# Designing a minibinder for a Rhizobium MarR family regulator

The target was a DNA-binding MarR family transcriptional regulator from Rhizobium.

Target sequence: MPQKSTGRLARYIPTVQLFSARLVLFHQKMAEKVGLTGTEFKCFRLLEQLGPLSMTALSREVGLKVGTVSGLIDKLEATGFVVRRRDKTDKRRLVLVACPEASARASSLYEEHGEAMAALLETYSEAEFNLLLTFLTDIGNVLARTSSATSEEPPPEPISTRSE

Starting binder sequence: SLLEIYSEAYRRVKSGESEESIERVFEKATKYLNSPARRYFFRMKVRLWAYMLDEEEAELFKRVAERVLEEQ

The two are predicted to dock like this:
Amino acid sequence: MPQKSTGRLARYIPTVQLFSARLVLFHQKMAEKVGLTGTEFKCFRLLEQLGPLSMTALSREVGLKVGTVSGLIDKLEATGFVVRRRDKTDKRRLVLVACPEASARASSLYEEHGEAMAALLETYSEAEFNLLLTFLTDIGNVLARTSSATSEEPPPEPISTRSE
Amino acid sequence: SLLEIYSEAYRRVKSGESEESIERVFEKATKYLNSPARRYFFRMKVRLWAYMLDEEEAELFKRVAERVLEEQ
């Protein structure tokens, strides 16, 4: 039986579902162009944007167990996408860094997309653009909060208890 | 290409070349920095390359790169 929906949620859901499907497909196509799986490419992209990161921090960001991430990083290192370096603040720690040369090559894949996005964003007024940014931030926060609240995993330990 | 520009600027920093020498290399990037998106990614790449340098070299590399962006 089809469900009748007349509110903002009912209009939002089909749009966000299509957007999500296209985003995943776009990510997978970019990953294929550089010879990586979608998950490997996600790790690389997170290191580009958030790095340097420890193995544990990357594992948390990508939502995979450390052992799984370790295997992905071994392949990324062997194929020249990631390097291990000593942490500049604690030289006994290793951190993961997106290889700058690989990052520069991968960036060429996004040039056409980036220019198309810039052109699209210019079609909105400043007020409309700021609202769009706020909306994306707000739904991102909702997703983070609601996926964490329903997780079967225990809550993250407070920082004070982890320093033992 | 931008890769060649980053690589050469990195090499000049490692070689101890003058700030002006490094700046001349980054100025070649200007023709590629013609949109907000390209400027954003330029800063991200500069940060990645700077991580491969020691602290003093990294600050020089970032300072010169940012100066080129500001001149636009």
């Amino acid at each position: 039986m089809p469900q009748k929906s007349t509110g903002r949620l009912a209009r939002y859901i089909p749009t966000v579902q299509l957007f999500s499907a296209r985003l995943v497909l776009f990510h997978q196509k970019m990953a294929e162009k550089v010879g990586l799986t979608g998950t490997e490419f996600k790790c690389f992209r997170l290191l580009e944007q958030l790095g340097p990161l420890s193995m544990t921090a990357l594992s948390r960001e990508v939502g995979l167990k450390v052992g799984t991430v370790s295997g992905l990083i071994d392949k990324l290192e062997a194929t020249g996408f990631v390097v291990r370096r000593r942490d500049k603040t604690d030289k006994r720690r290793l951190v993961l860094v997106a290889c700058p040369e690989a990052s520069a090559r991968a960036s060429s894949l996004y040039e056409e997309h980036g220019e198309a996005m810039a052109a699209l964003l210019e079609t909105y007024s400043e007020a409309e653009f700021n609202l769009l940014l706020t909306f994306l931030t707000d739904i991102g926060n909702v997703l983070a909060r609601t996926s964490s609240a329903t997780s079967e995993e225990p809550p993250p330990e407070p920082i004070s208890t982890r320093s033992e | 290409s931008l890769l060649e520009i980053y690589s050469e600027a990195y090499r000049r920093v490692k070689s101890g070349e003058s700030e002006e020498s490094i700046e001349r290399v980054f100025e070649k990037a200007t023709k590629y920095l013609n949109s907000p998106a390209r400027r954003y990614f330029f800063r991200m790449k500069v940060r990645l390359w700077a991580y491969m340098l020691d602290e003093e070299e990294a600050e020089l590399f970032k300072r010169v790169a940012e100066r080129v962006l500001e001149e636009q």

All structures and binding outcomes here were predicted from models of the binder and target together, not measured.

## The middle of the binder's third helix

The first mutant combined Leu3Met, Leu48Arg and Tyr51Phe. In the starting design, our initial reference, Leu3 touched the target's Glu101 and Ala104, and Leu48 lay against its Glu48, Ala98 and Pro100. Tyr51 met the target's Pro52, Lys88, Val95 and Val97. The changes seemed to hurt predicted binding, and the mutant had no reliable placement on the target. Arginine may have suited the largely nonpolar site of Leu48 poorly, but no swap was tested alone.

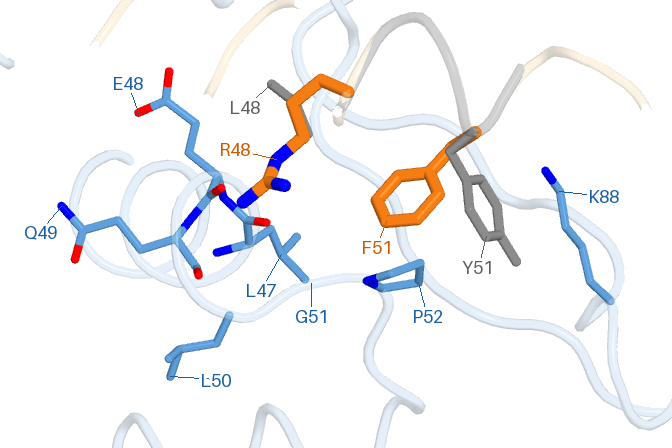
Tyr51Phe and Leu48Arg are overlaid on the earlier pose near target Glu48, Pro52 and Lys88, with old side chains gray, new ones orange and target residues blue. Each close-up shows one of several predicted models, with close polar atoms joined by dashes; the description keeps to bonds found in a majority of the models.

Next came Lys45Arg. The binder's lysine had formed a salt bridge with target Glu48 and hydrogen bonds with Ser103 and Ser107. Placed in the reference, arginine appeared favorable to predicted binding, and this mutant became the new reference. It gave up the salt bridge and approached the target's own Arg45, but hydrogen-bonded to Ser103, backbone included, and rested against Ser103, Ala104 and Ser107. That broader fit probably outweighed the poorer charge pairing.

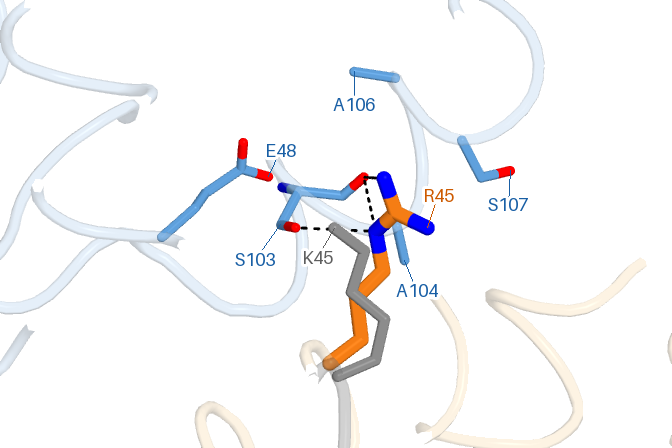
Lys45Arg is shown beside target Glu48, Ser103, Ala104 and Ser107.

Two swaps were then made: Tyr6Trp, where the binder's first helix touched target Ala104, and Leu48Phe, over target Ala98 and Pro100. The predicted outcome was a steep decline, with no dependable pose. Both side chains grew, so crowding was a plausible cause.

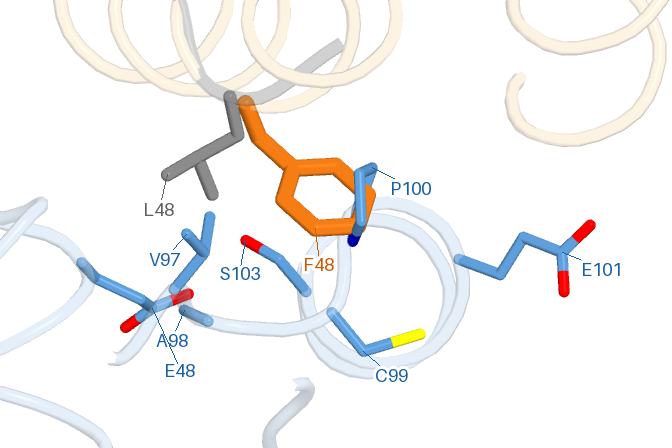
Leu48Phe is overlaid on the earlier pose near target Ala98 and Pro100.

Arg45Glu and Trp49Tyr replaced the arginine on target Ser103 and a tryptophan covering target Pro100 and Glu101. In predicted binding, this mutant was improved, and both swaps were carried forward. Binder Glu45 hydrogen-bonded to Ser103 and the Ala104 backbone, although it sat near the target's like-charged Glu48, while Tyr49 kept the Pro100 contact. The binder's Pro36 and Phe41 also gained contact with target Ala118 and Ser107, respectively. Neither swap could take sole credit, but position 45 evidently did not need a positive charge.

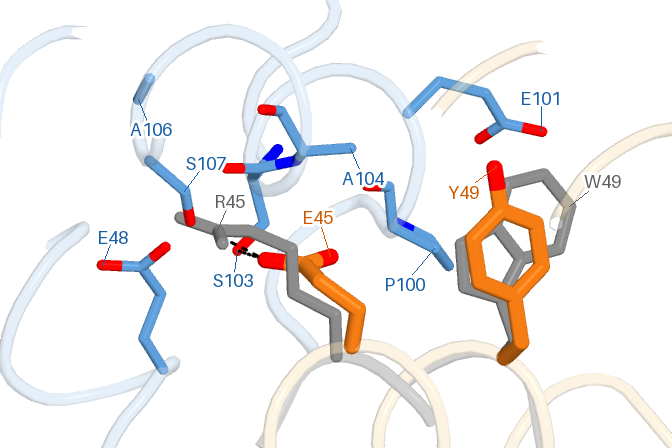
Arg45Glu and Trp49Tyr are shown with target Glu48, Pro100, Ser103 and Ala104.

## The surface from target Glu48 to Gly114

Met44Lys replaced a methionine resting on target Glu48. The change seemed to do little for predicted binding, so the reference stood. Lysine formed a salt bridge with Glu48 and a hydrogen bond with Ser107, but also neared target Arg45. Attraction and repulsion may have roughly cancelled.

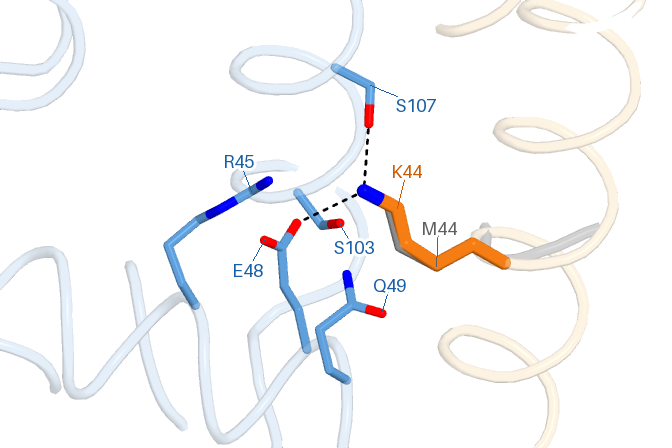
Met44Lys is shown among target Arg45, Glu48 and Ser107.

Ala37Val enlarged a binder residue touching target Gly114. In the reference, it appeared inconsequential for predicted binding and was not kept. Valine also reached target Glu115, but binder Pro36 left Ala118, perhaps making an even trade.

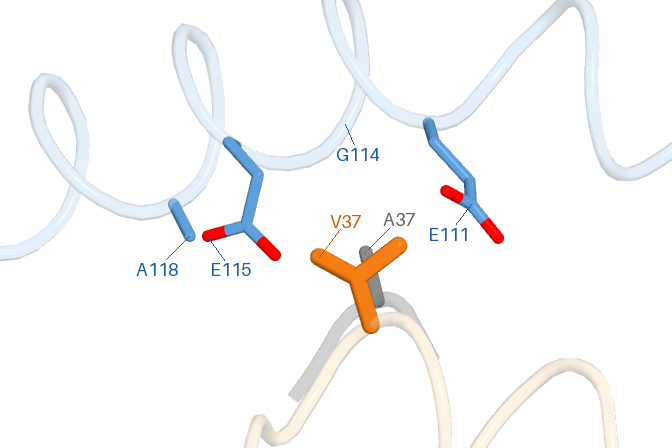
Ala37Val is shown near target Gly114, Glu115 and Ala118.

The next swaps were Phe41Trp and Tyr49His. Phe41 had lain across target Ser107, Tyr110 and Glu111, and Tyr49 against Pro100. The computed result was a large decline, without a convincing pose. Tryptophan may have been too bulky, or histidine too polar to cover the proline well.

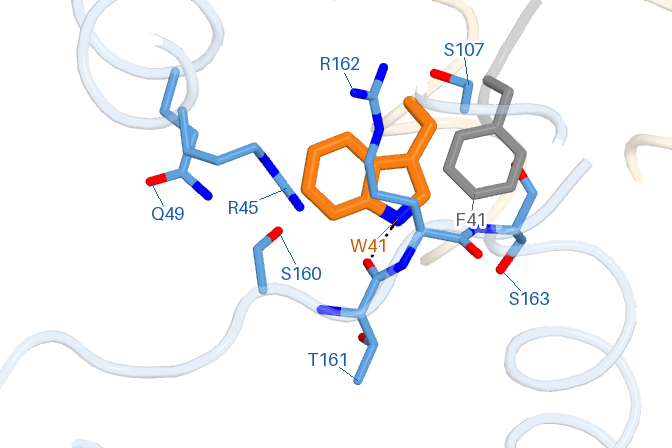
Phe41Trp is shown near target Arg45, Gln49 and Ser107.

## Around target Val97 and Pro100

Tyr49Phe, Met52Leu and Leu53Trp altered the end of the third helix and the following loop. Tyr49 had touched target Pro100, Met52 had spanned Val83, Val97 and Pro100, and Leu53 had made a backbone hydrogen bond to Lys88. Predicted binding was impaired. Phe49 met Pro100 and Glu101, and Trp53 kept the backbone bond, but Leu52 touched Arg85 and Pro100 without reaching the valines. Binder Arg38 also lost its salt bridge to target Glu111, and binder Glu45 its bond to Ser103, so the cost may have been spread across the interface.

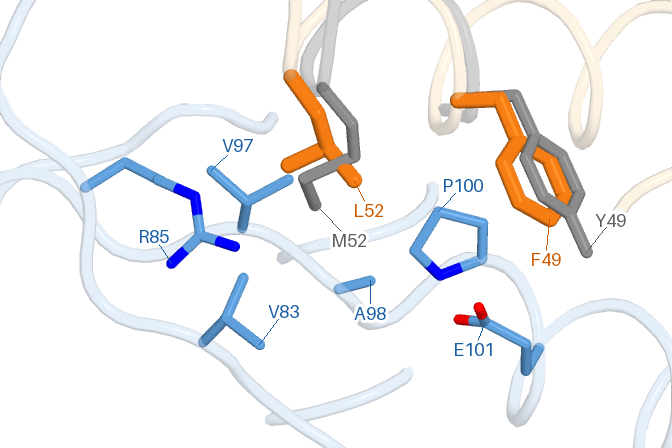
Met52Leu and Tyr49Phe are shown with target Val83, Arg85, Val97 and Pro100.

Gly16Asn, Arg47Gly and Leu48Asn came together. Gly16, in a binder loop, had no lasting target contact. Arg47 had hydrogen-bonded to the backbone of target Glu48 and Gly51, and Leu48 had covered Ala98 and Pro100. These changes seemed to hurt predicted binding badly, leaving the pose uncertain. Glycine could not replace arginine's side-chain bonds and tends to loosen helices, while asparagine probably made a poor partner for the nonpolar patch.

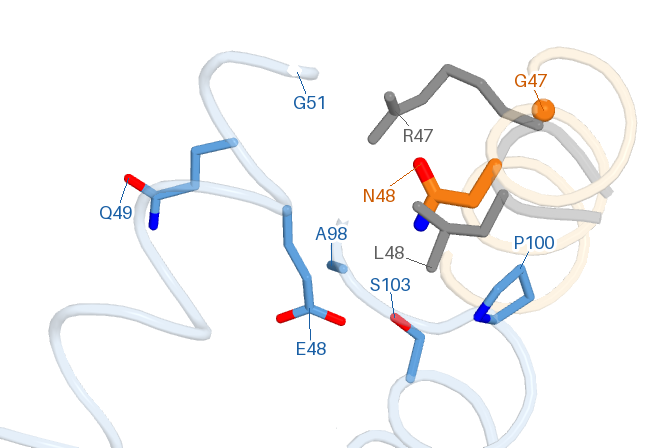
Leu48Asn and Arg47Gly are shown near target Glu48, Gly51, Ala98 and Pro100.

Met44Leu, Arg47Met and Tyr51Gln changed the residues that, respectively, touched target Glu48, bonded to the nearby target backbone, and lay on Pro52 and Val97. Together they appeared highly unfavorable to predicted binding, and no trustworthy pose emerged. Losing arginine's hydrogen-bond donors or tyrosine's broad ring could each have contributed.

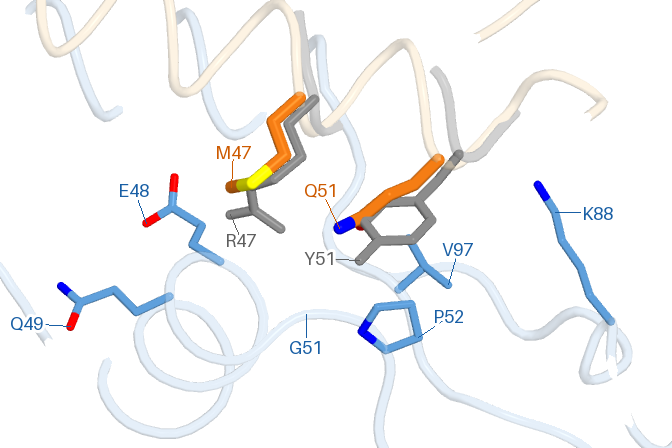
Tyr51Gln and Arg47Met are shown with target Glu48, Gly51, Pro52 and Val97.

Another mutant carried Leu3Lys, Leu48Pro and Met52Tyr. Leu3 had touched target Glu101, Leu48 had met Ala98 and Pro100, and Met52 had met Val83, Val97 and Pro100. The predicted outcome was a sharp decline. Lys3 gained a salt bridge with Glu101, and Tyr52 kept methionine's partners while bonding to the Ala98 backbone. Pro48, however, touched only Pro100, and binder Tyr6 and Met44 lost their contacts. Proline lacks the backbone hydrogen that a helix needs, so it may have distorted the main binding helix.

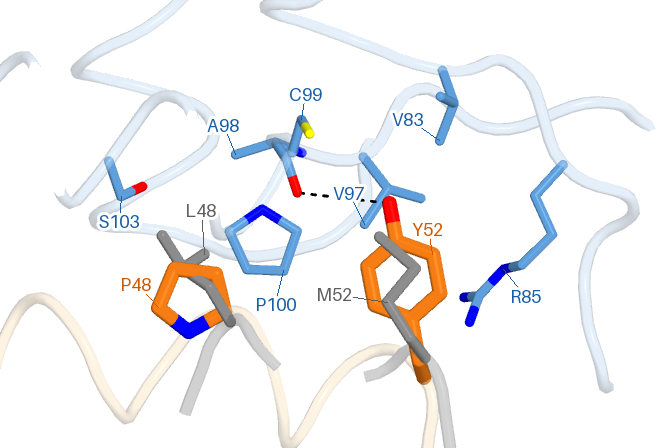
Met52Tyr and Leu48Pro are shown beside target Val83, Val97, Ala98 and Pro100.

Met44Leu returned with Tyr49Asp, replacing the methionine on target Glu48 and the ring on Pro100. In predicted binding, the mutant was severely impaired, and its placement was unreliable. Aspartate would have offered Pro100 little cover and brought negative charge near Glu101, though Leu44 could not be excluded as a cause.

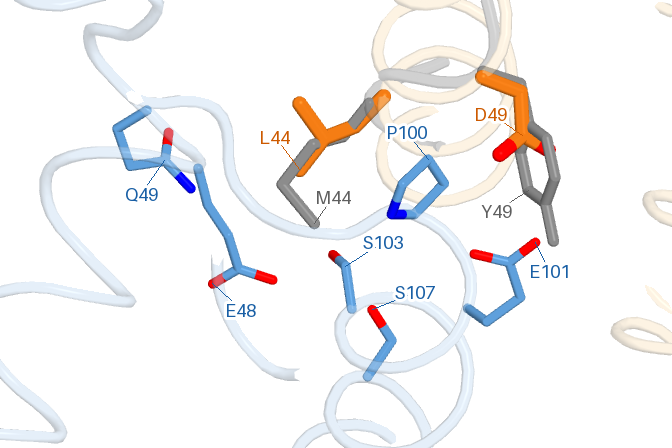
Met44Leu and Tyr49Asp are overlaid on the earlier pose near target Glu48, Pro100 and Glu101.

## Along the face of the third helix

Ala37Val and Met44Lys, at the contacts with target Gly114 and Glu48, were now joined by Glu45Val. The binder's glutamate had bonded to Ser103 and Ala104 while sitting near target Glu48. The combination seemed to help predicted binding and became the reference. Val37 and Lys44 behaved as before, and Val45 nestled against Ser103 and Ala104 without hydrogen bonds. Since the first two swaps had been neutral alone, removing the repulsive glutamate was a likely contributor, possibly in concert with Lys44.

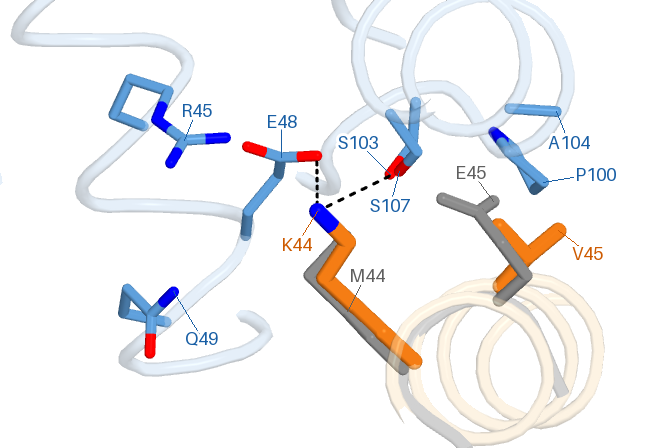
Glu45Val and Met44Lys are shown with target Arg45, Glu48, Ser103 and Ala104.

Leu3Val, Arg38Met and Leu48Tyr followed. Leu3 had touched target Glu101, Arg38 had paired with Glu111, and Leu48 had lain against Glu48, Ala98 and Pro100. In the reference, these swaps appeared strongly unfavorable to predicted binding, yielding no credible pose. Methionine could not sustain the salt bridge, and tyrosine may have crowded the leucine's site.

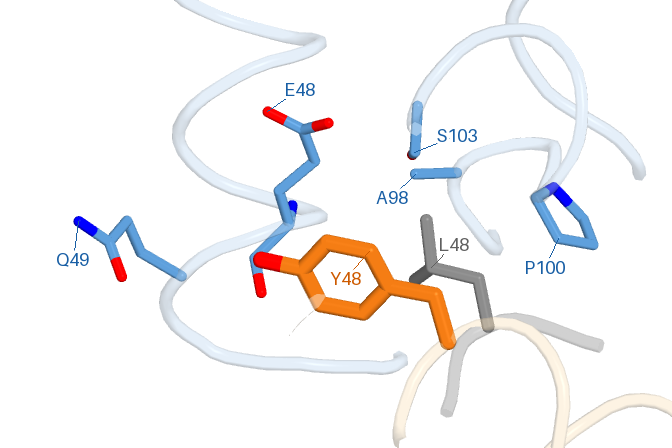
Leu48Tyr is shown near target Glu48, Ala98 and Pro100.

Then came Ser35Thr, Phe41Asn and Met52Leu. Ser35, in a binder loop, had grazed target Glu115, Phe41 had covered Ser107, Tyr110 and Glu111, and Met52 had touched Val83 and Val97. The computed outcome was an improvement, and all three entered the reference. Thr35 still only brushed Glu115, Asn41 touched just Ser107, and Leu52 settled on Val97 and Pro100. These contacts did not readily explain the gain, but Leu52's appearance here showed that it was tolerated, despite the earlier decline.

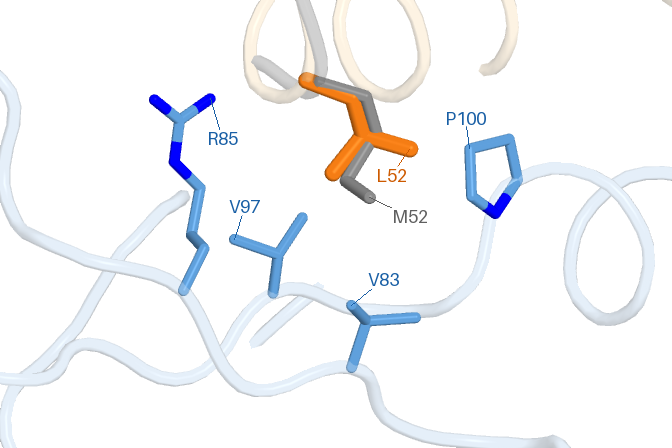
Met52Leu is shown with target Val83, Arg85, Val97 and Pro100.

## Near target Glu48 and Ser107

Lys44Tyr, Arg47Val and Asp54Asn were combined. Lys44 had bonded to target Glu48 and Ser107, Arg47 to the Glu48 backbone, and Asp54 had only skimmed Lys88. Predicted binding was greatly impaired. Tyr44 lay against Glu48 and bonded to its backbone, but the salt bridge was gone, and neither Val47 nor Asn54 held a lasting contact. Stripping both positive side chains from around Glu48 was a plausible cause.

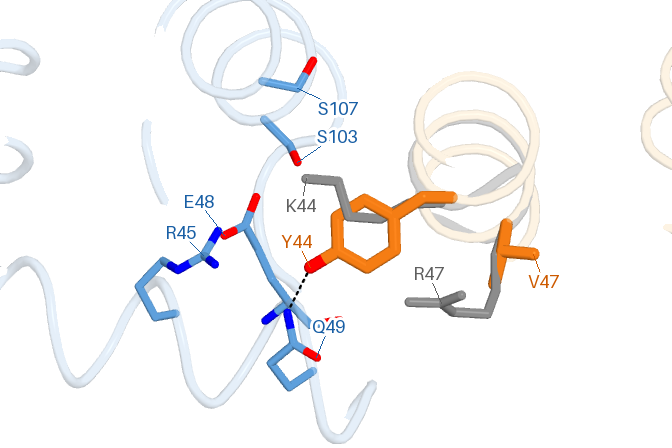
Lys44Tyr and Arg47Val are shown near target Arg45, Glu48 and Ser107.

Asn41Ser shortened the binder residue resting on target Ser107. The change seemed to leave predicted binding about the same and was not adopted. Serine scarcely reached Ser107, suggesting that this contact contributed little.

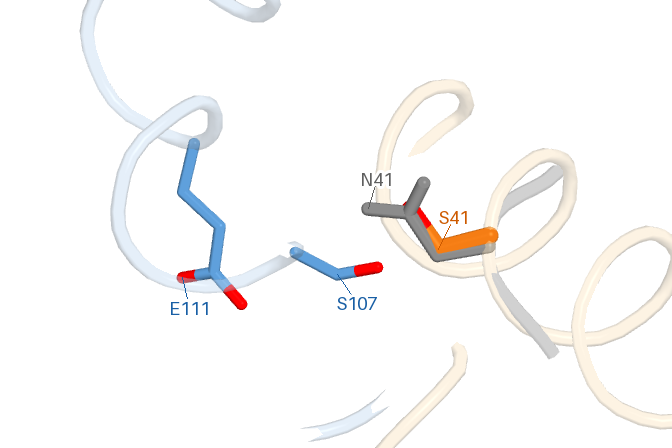
Asn41Ser is shown beside target Ser107 and Glu111.

Val45Gln and Leu52Val changed two binder residues flanking target Pro100, with Val45 also touching Ala104 and Leu52 touching Val97. The pair appeared very unfavorable to predicted binding. Gln45 bonded to Ser103 and the Ala104 backbone but left Pro100, while Val52 made a backbone bond to Arg85 but lost Val97. Binder Leu48 also slipped off target Glu48. Because polar residues had worked at position 45 before, the shorter Val52 was a reasonable suspect, though it was not isolated.

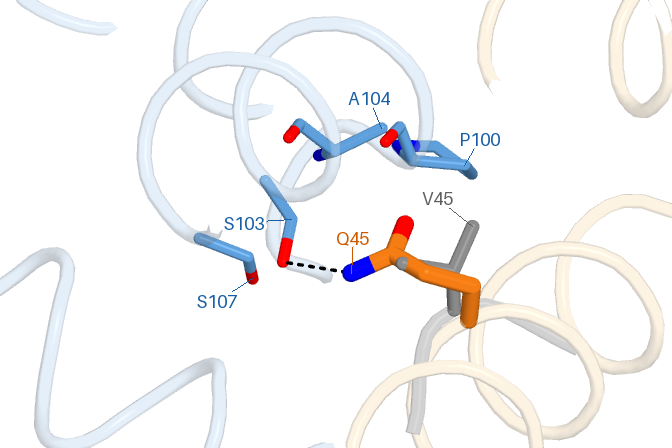
Val45Gln is shown with target Pro100, Ser103, Ala104 and Ser107.

## The interface as a whole

The best design was the reference that emerged from Ser35Thr, Phe41Asn and Met52Leu. It also carried Ala37Val, Met44Lys, Lys45Val and Trp49Tyr relative to the start. It was predicted to bind far better than the starting design, with a confidently modelled interface.

Final binder sequence: SLLEIYSEAYRRVKSGESEESIERVFEKATKYLNTPVRRYNFRKVVRLYAYLLDEEEAELFKRVAERVLEEQ

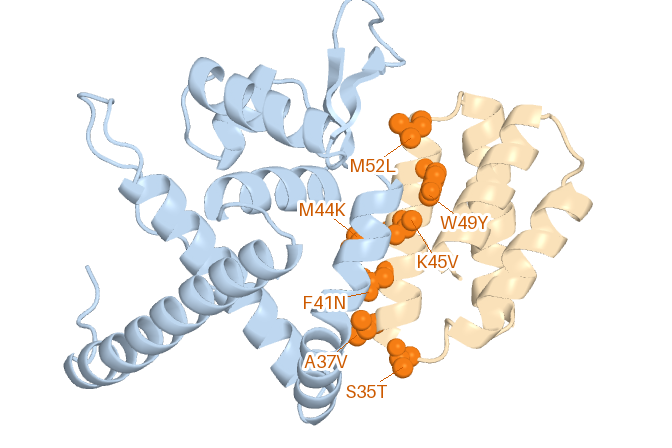
The final complex is shown with the target pale blue, the binder pale orange and side chains that differ from the start as orange spheres.

The predictions favored a binder whose third helix covered the target's nonpolar patch around Val97, Ala98 and Pro100. Binder Leu48 was central, with Val45 beside Ala104, Tyr49 on Pro100, Leu52 or Met52 reaching Val97, and the Tyr51 ring over Pro52. Around this patch, the favored design placed Arg38 against target Glu111, Arg47 on the Glu48 backbone and Lys44 against Glu48 itself, although that lysine alone brought no gain. Backbone bonds from binder residues 50, 51 and 53 reached target Arg85 and Lys88. Position 41 needed no ring and accepted small polar residues.

The predictions disfavored every mutant that replaced Leu48, Arg47 or Tyr51, as well as those with histidine or aspartate at 49, tryptophan at 41 or valine at 52. All of these came with other swaps, so they were cautions rather than isolated effects. Overall, the models favored an intact helix and well-fitted nonpolar side chains, and an added salt bridge or hydrogen bond was no guarantee of better predicted binding.